Researcher: A tryptophan in a loop near the N terminus marks the site on our target, a PilZ domain-containing protein from Gammaproteobacteria.

The target is: MPIEQRWSERKPIEMDVALYYPPVGTIMGRTRDISLEGMFVRTHGAELPVEAELQVSFVSEGQTRTHEHRMPAYVVHGSDEGVGLMLRHVDYSDFYALRYMITAA

The starting nanobody is: EVQLVESGGGLVQPGRSLTLSCAASGFSVSSWRMGWYRQAPGKQRELVAAIYYDLTKYADSVKGRFTISRDNAKNSIYLQMNSLRPEDTALYYCAAARSAGSPMAYWGQGTQVTVSS

Co-folded model of the target and the binder:
Amino acid sequence: MPIEQRWSERKPIEMDVALYYPPVGTIMGRTRDISLEGMFVRTHGAELPVEAELQVSFVSEGQTRTHEHRMPAYVVHGSDEGVGLMLRHVDYSDFYALRYMITAA
Amino acid sequence: EVQLVESGGGLVQPGRSLTLSCAASGFSVSSWRMGWYRQAPGKQRELVAAIYYDLTKYADSVKGRFTISRDNAKNSIYLQMNSLRPEDTALYYCAAARSAGSPMAYWGQGTQVTVSS
């Protein structure tokens, strides 16, 4: 993989996420691993087609309150375990929440 | 419509400096992975520098001499090229990717940099 396509290691971070995919609705899942480029989400048998566009959402805790981070993503592969997602362009607050989580793990 | 327009190329003497600019439209540079690439005659296009949020990467051949930067207010990225050498002679392209981990999807038309006495 070219160096400009990998910006972090994948970390085995498990957290609850919601996948918002309009043809199906909301799918609850739990991440297996996360990087700055994407994540793998266990979906309890729900499958999404490759190249499906969706929103992935997780909650992080700030010093005074929790924050929801909703990020555009697309499916790069799937299996009966879950789906691999590539993150699209997210805003700075979502990016830094993700980066903080990855570096603190 | 996504557009990338490079400028700032020219003929310069070895050891001098040059700044390339890339003006983007149709998206915000603040969150997109972008980069500079170059192609010399008879050679493959190669990465020069990439930027993703506040993270940067450089080709080994330009580390310490070139700096990529971003100006969100002008929706532009830049390449500051110092200590230029004849081997830096190439057509320089600005590029943008649809995600952090995907190939570059959008390319400018290029700006020529020629380093010669």

Modeller: Every structure and binding outcome here is computed rather than measured. Numbering runs sequentially along each chain, and all changes are in the binder.

Researcher: How would p.Leu55Gly in CDR2 alter engagement?

Modeller: It weakens predicted engagement. Leu55 rests against target Trp7 and Arg99, and the variant cannot be placed reliably. Glycine has no side chain to offer that packing.

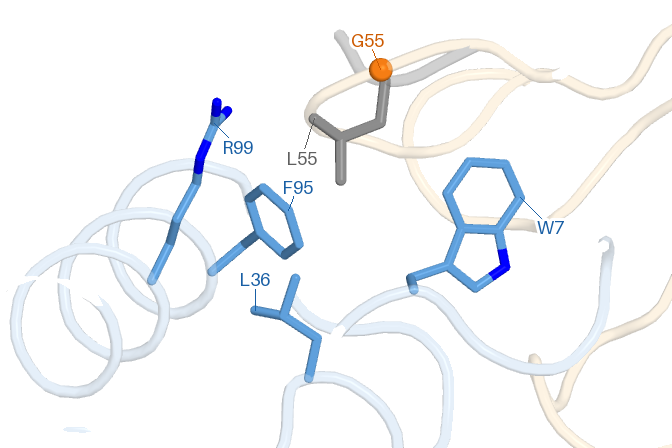
The p.Leu55Gly variant is overlaid on the earlier pose, old side chain gray, new residue orange, and target residues, including Trp7 and Arg99, blue. Here and below, any dashes link polar atoms that lie close in one sampled model; the text follows the consensus of the predictions, so the two can differ.

Researcher: Do p.Tyr52Ile, p.Asp54Ile and p.Arg98Gln together improve complementarity?

Modeller: No, predicted binding worsens greatly, with no dependable pose. In the starting design, Tyr52 contacts target Trp7 and Phe95, Asp54 forms a salt bridge with target Arg99, and Arg98 lies near target Arg88. Losing the ring or the bridge could matter, but this design cannot separate them.

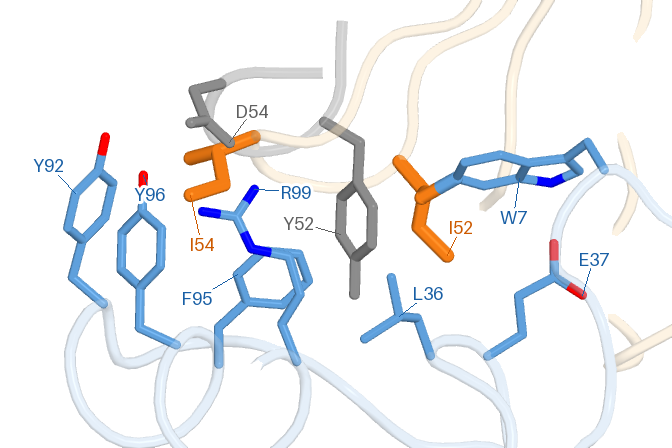
Changes p.Tyr52Ile and p.Asp54Ile appear with target Trp7, Phe95 and Arg99.

Researcher: Summarise the consequence of p.Lys57Tyr.

Modeller: Greatly reduced predicted binding. This CDR2 lysine hydrogen-bonds to the target backbone at Ile3 and Arg6 and lies against Trp7. The variant's placement is uncertain, but a rigid ring probably cannot imitate a flexible, amine-tipped chain.

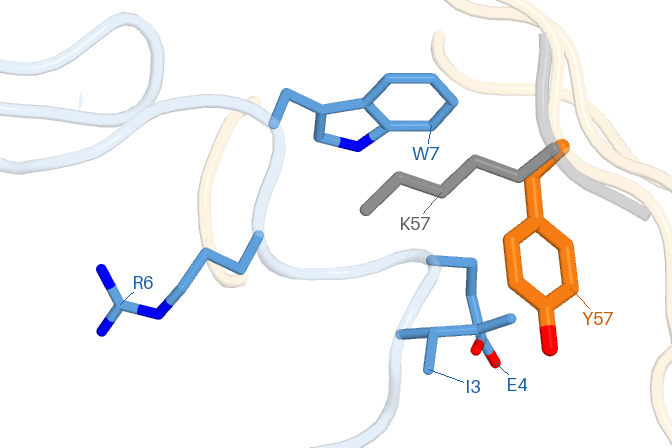
Change p.Lys57Tyr is overlaid on the earlier pose beside target Ile3, Arg6 and Trp7.

Researcher: How would p.Ala100His in CDR3 affect engagement?

Modeller: It weakens modelled engagement. Ala100 touches target Glu37; without a trustworthy pose for histidine, the cause is unclear.

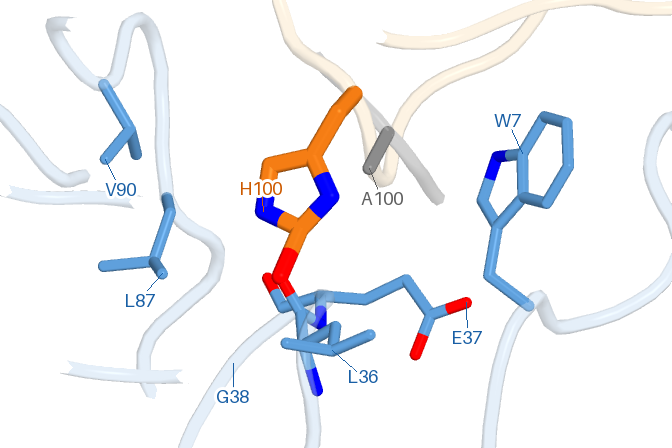
Change p.Ala100His appears with target Trp7, Leu36 and Glu37.

Researcher: Does p.Tyr52Trp improve the fit?

Modeller: No, predicted binding is about the same, so tyrosine stays. Tryptophan still meets target Trp7 and Phe95 and adds Leu36, while binder Ala100 loses target Glu37. A larger aromatic seems tolerated.

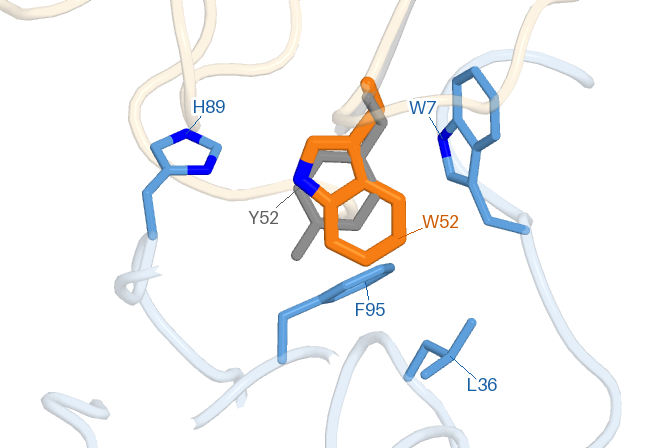
Change p.Tyr52Trp appears with target Trp7, Leu36 and Phe95.

Researcher: Summarise the effect of p.Tyr52Ile alone.

Modeller: Sharply reduced predicted binding, with no reliable pose. Branched isoleucine probably cannot replace a flat ring against target Trp7 and Phe95. This change alone could account for the earlier triple's result.

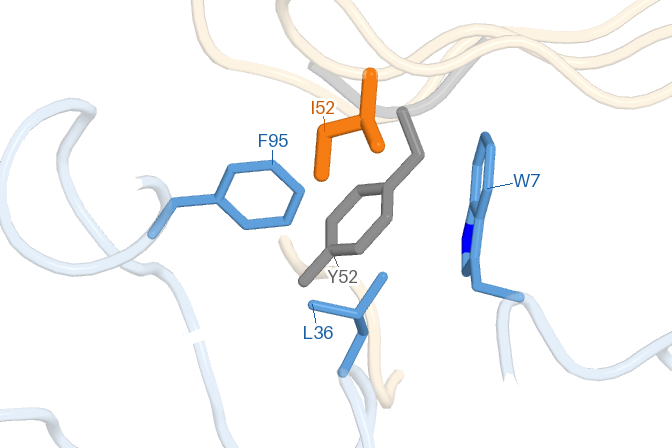
Change p.Tyr52Ile appears with target Trp7, Leu36 and Phe95.

Researcher: How would p.Arg98Glu in CDR3 alter engagement?

Modeller: It strengthens predicted engagement, giving the best design so far. Glutamate replaces a like-charge encounter with target Arg88 with a salt bridge, likely relieving repulsion. It also packs and hydrogen-bonds with target His89, although binder Trp32 loses that histidine.

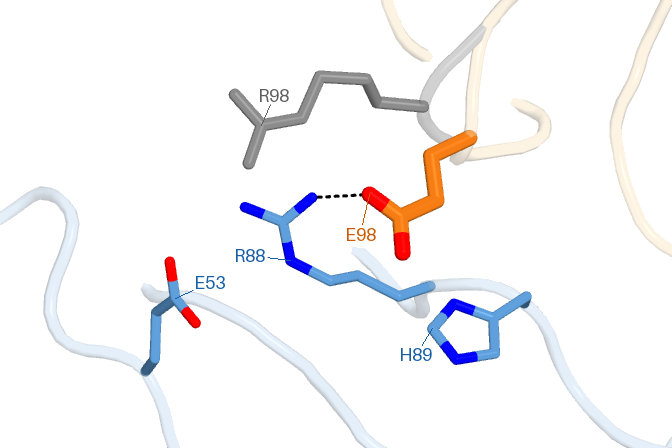
Change p.Arg98Glu appears with target Arg88 and His89.

Researcher: With Glu98 kept, do p.Ile51Arg, p.Ser99Asp and p.Ala100Tyr improve complementarity?

Modeller: No, predicted binding worsens. Asp99 pairs with target Arg88, Tyr100 meets target Trp7, Leu36 and Glu37, and position 51 remains peripheral. However, the pose shifts and binder Arg33 and Leu47 lose target Glu4, perhaps outweighing those gains.

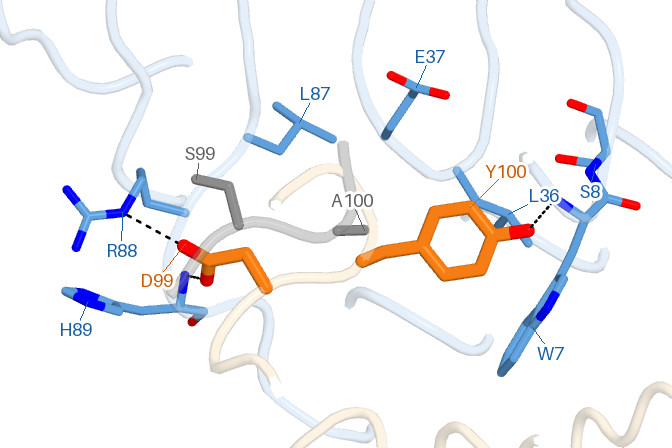
Changes p.Ala100Tyr and p.Ser99Asp appear with target Trp7, Glu37 and Arg88.

Researcher: Summarise p.Ser99Gly with p.Pro103Ala.

Modeller: Essentially unaltered predicted binding, so neither is kept. Glycine gives up serine's contacts with target Met86 and Leu87, while Pro103 only grazes target Gln5 to begin with. Neither side chain seems essential here.

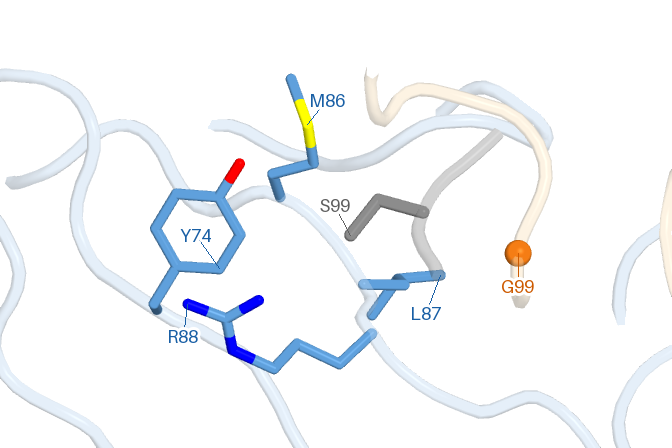
Change p.Ser99Gly appears with target Met86, Leu87 and Arg88.

Researcher: What would p.Ala50Leu in CDR2 do to engagement?

Modeller: It greatly weakens modelled engagement. Leucine keeps target Trp7 and reaches Gln5, but binder Arg33 and Tyr37 lose their hydrogen bonds to target Glu4. The extra bulk may displace that target loop.

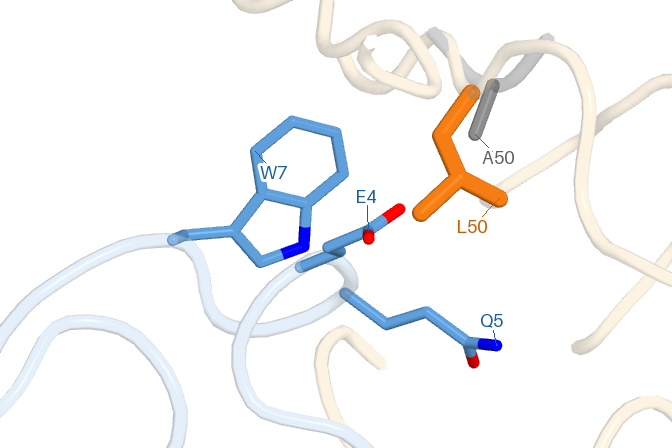
Change p.Ala50Leu appears with target Glu4, Gln5 and Trp7.

Researcher: Do p.Glu98Lys, p.Gly101Phe and p.Pro103Asn improve the fit?

Modeller: No, predicted binding is far worse, and the pose is unresolved. Lysine removes the acid paired with target Arg88, and phenylalanine adds bulk where glycine skims target Glu37 and Met86. Either could contribute.

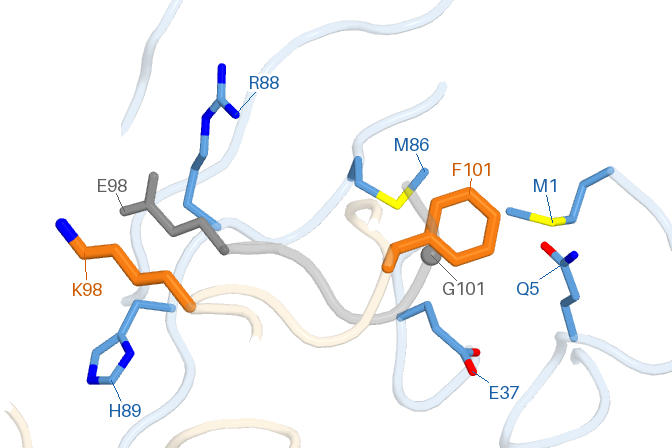
Changes p.Gly101Phe and p.Glu98Lys appear with target Glu37, Met86 and Arg88.

Researcher: Summarise the consequence of p.Ser99Glu with p.Ala100Leu.

Modeller: Enhanced predicted binding, and both join the best design so far. Glu99 trades target Met86 and Leu87 for a salt bridge with Arg88. Leu100 loses alanine's backbone hydrogen bond to target Trp7 but extends its packing from Glu37 to Trp7 and Leu36. Charge pairing and nonpolar burial may both help.

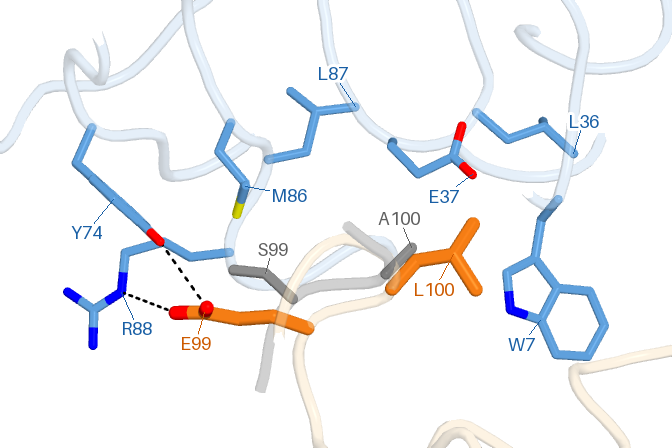
Changes p.Ala100Leu and p.Ser99Glu appear with target Trp7, Leu36 and Arg88.

Researcher: How would p.Tyr52Leu with p.Glu99Ser affect engagement?

Modeller: Predicted engagement is much weaker. Leu52 still touches target Trp7 and Phe95, though without a ring. Ser99 gives up the bridge to target Arg88, and binder Arg33 and Tyr37 lose target Glu4. Neither change is isolated.

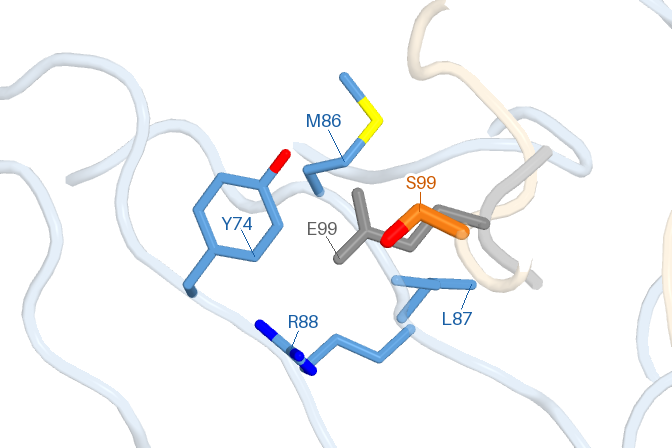
Change p.Glu99Ser appears with target Tyr74, Leu87 and Arg88.

Researcher: Do p.Arg33Lys, p.Lys57Gln and p.Leu100Tyr improve complementarity?

Modeller: No, predicted binding worsens sharply, leaving no credible pose. All three original residues touch target Trp7, so replacing them together may disrupt its enclosure.

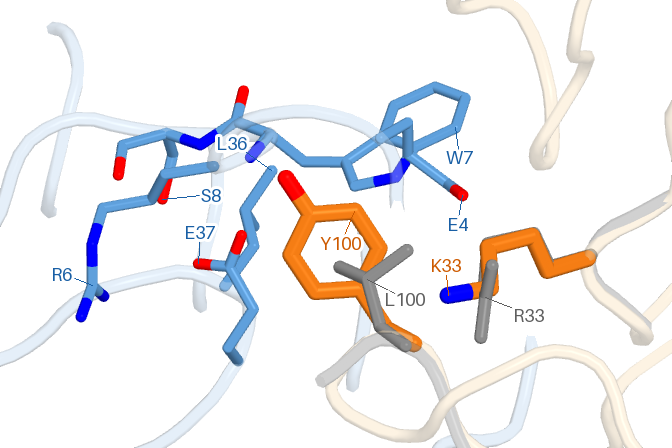
Changes p.Leu100Tyr and p.Arg33Lys are overlaid on the earlier pose beside target Glu4, Trp7 and Leu36.

Researcher: Summarise p.Arg33Lys, p.Glu99Ser and p.Pro103Asp together.

Modeller: Enhanced predicted binding, making this the best design so far. In CDR1, Lys33 keeps target Trp7 but loses the salt bridge to Glu4. Ser99 hydrogen-bonds to the backbone of target Arg88 instead of pairing with its charge, and Asp103 sits near the like-charged target Glu4. These contacts do not explain the gain.

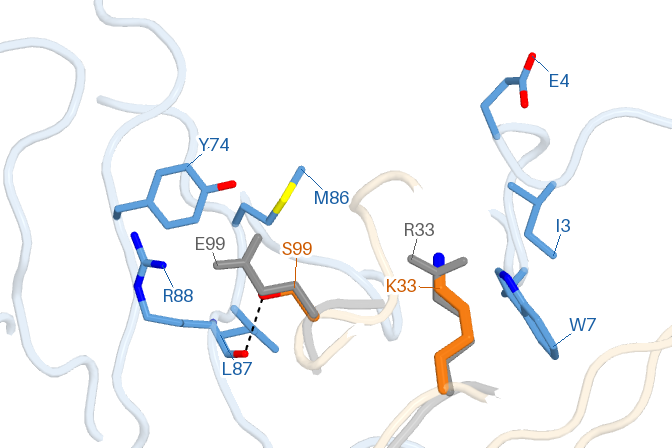
Changes p.Glu99Ser and p.Arg33Lys appear with target Glu4, Trp7 and Arg88.

Researcher: From there, how would p.Lys33Tyr with p.Tyr53Ile alter engagement?

Modeller: They greatly weaken expected engagement, and the variant's position is uncertain. Lys33 lies against target Trp7, while Tyr53 contacts the target's helical Tyr92 and Phe95 and hydrogen-bonds to the backbone of Val90 and Tyr92. Isoleucine has neither ring nor hydroxyl, which may be part of the cost.

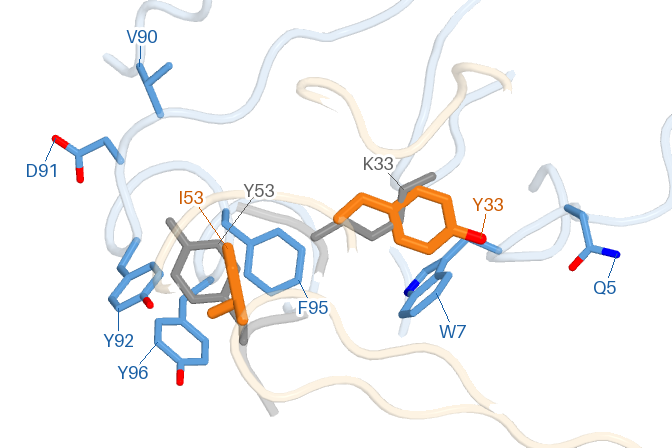
Changes p.Tyr53Ile and p.Lys33Tyr appear with target Trp7, Tyr92 and Phe95.

Researcher: Do p.Ile51Phe, p.Tyr52Phe and p.Gly101Thr improve the fit?

Modeller: No, predicted binding is far worse. Phe51 stays peripheral, Phe52 keeps target Trp7 and Phe95, and Thr101 engages target Glu37, Met86 and Leu87. However, binder Glu98 loses target His89, and binder Tyr53 loses its bond to target Val90, so neighbouring contacts may pay the price.

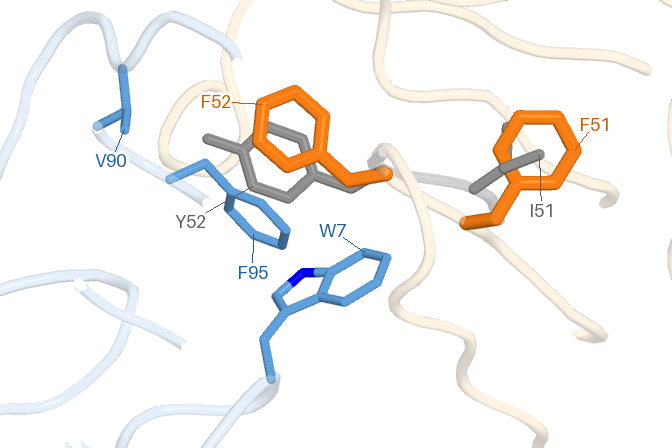
Changes p.Tyr52Phe and p.Ile51Phe appear with target Trp7, Val90 and Phe95.

Researcher: Summarise p.Ser31Tyr, p.Leu55Met and p.Ser99Gln.

Modeller: Greatly reduced predicted binding. Tyr31 only brushes target His89, Met55 adds target Leu36 to Trp7 and Phe95, and Gln99 loses the hydrogen bond to target Arg88. Such modest differences leave the large drop unexplained.

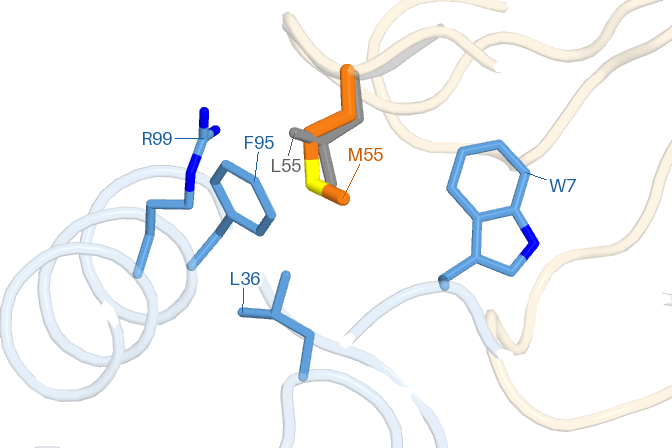
Change p.Leu55Met appears with target Trp7, Leu36 and Phe95.

Researcher: How would p.Glu98Thr, p.Ser99Glu and p.Gly101Arg affect engagement?

Modeller: They weaken predicted engagement severely, with no convincing pose. Glu99 features in an earlier improvement, so suspicion falls more on losing Glu98's hold on target His89, or on crowding arginine beside target Glu37 and Met86.

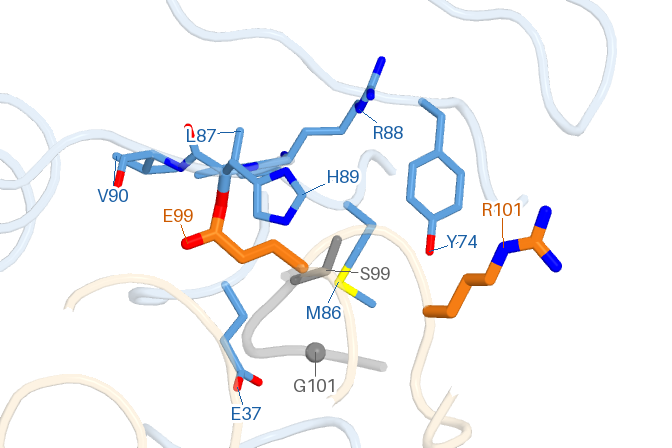
Changes p.Ser99Glu and p.Gly101Arg appear with target Glu37, Met86 and Arg88.

Researcher: Which design is best overall?

Modeller: The one carrying p.Arg33Lys, p.Arg98Glu, p.Ala100Leu and p.Pro103Asp. It is predicted to bind far better than the start, with a confidently modelled interface.

Its sequence is: EVQLVESGGGLVQPGRSLTLSCAASGFSVSSWKMGWYRQAPGKQRELVAAIYYDLTKYADSVKGRFTISRDNAKNSIYLQMNSLRPEDTALYYCAAAESLGSDMAYWGQGTQVTVSS

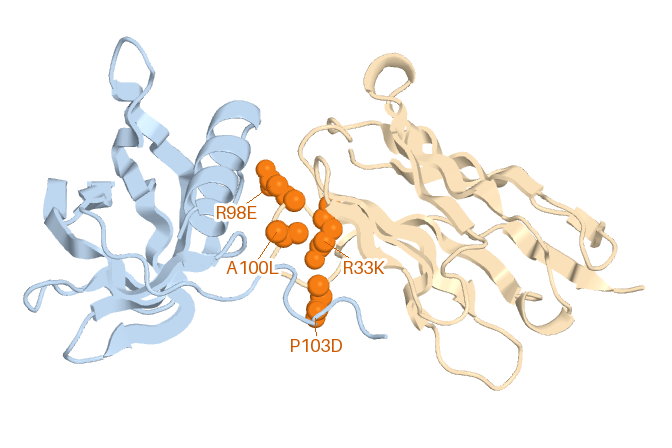
The final complex shows the target pale blue, the binder pale orange, and side chains differing from the start as orange spheres.

Researcher: What does this target want from a binder?

Modeller: The predictions favor surrounding target Trp7 with a small Ala50, tyrosine or tryptophan at 52, nonpolar Leu55 and Leu100, and long, basic side chains at 33 and 57. Along the target helix, they favor keeping binder Tyr53 against Tyr92 and Phe95, and binder Asp54 opposite Arg99, though neither is varied alone. Near target Arg88 and His89, they favor glutamate at binder position 98.

They disfavor bulk at 50, isoleucine at 52, glycine at 55, tyrosine at 57, positive charge at 98 and histidine at 100.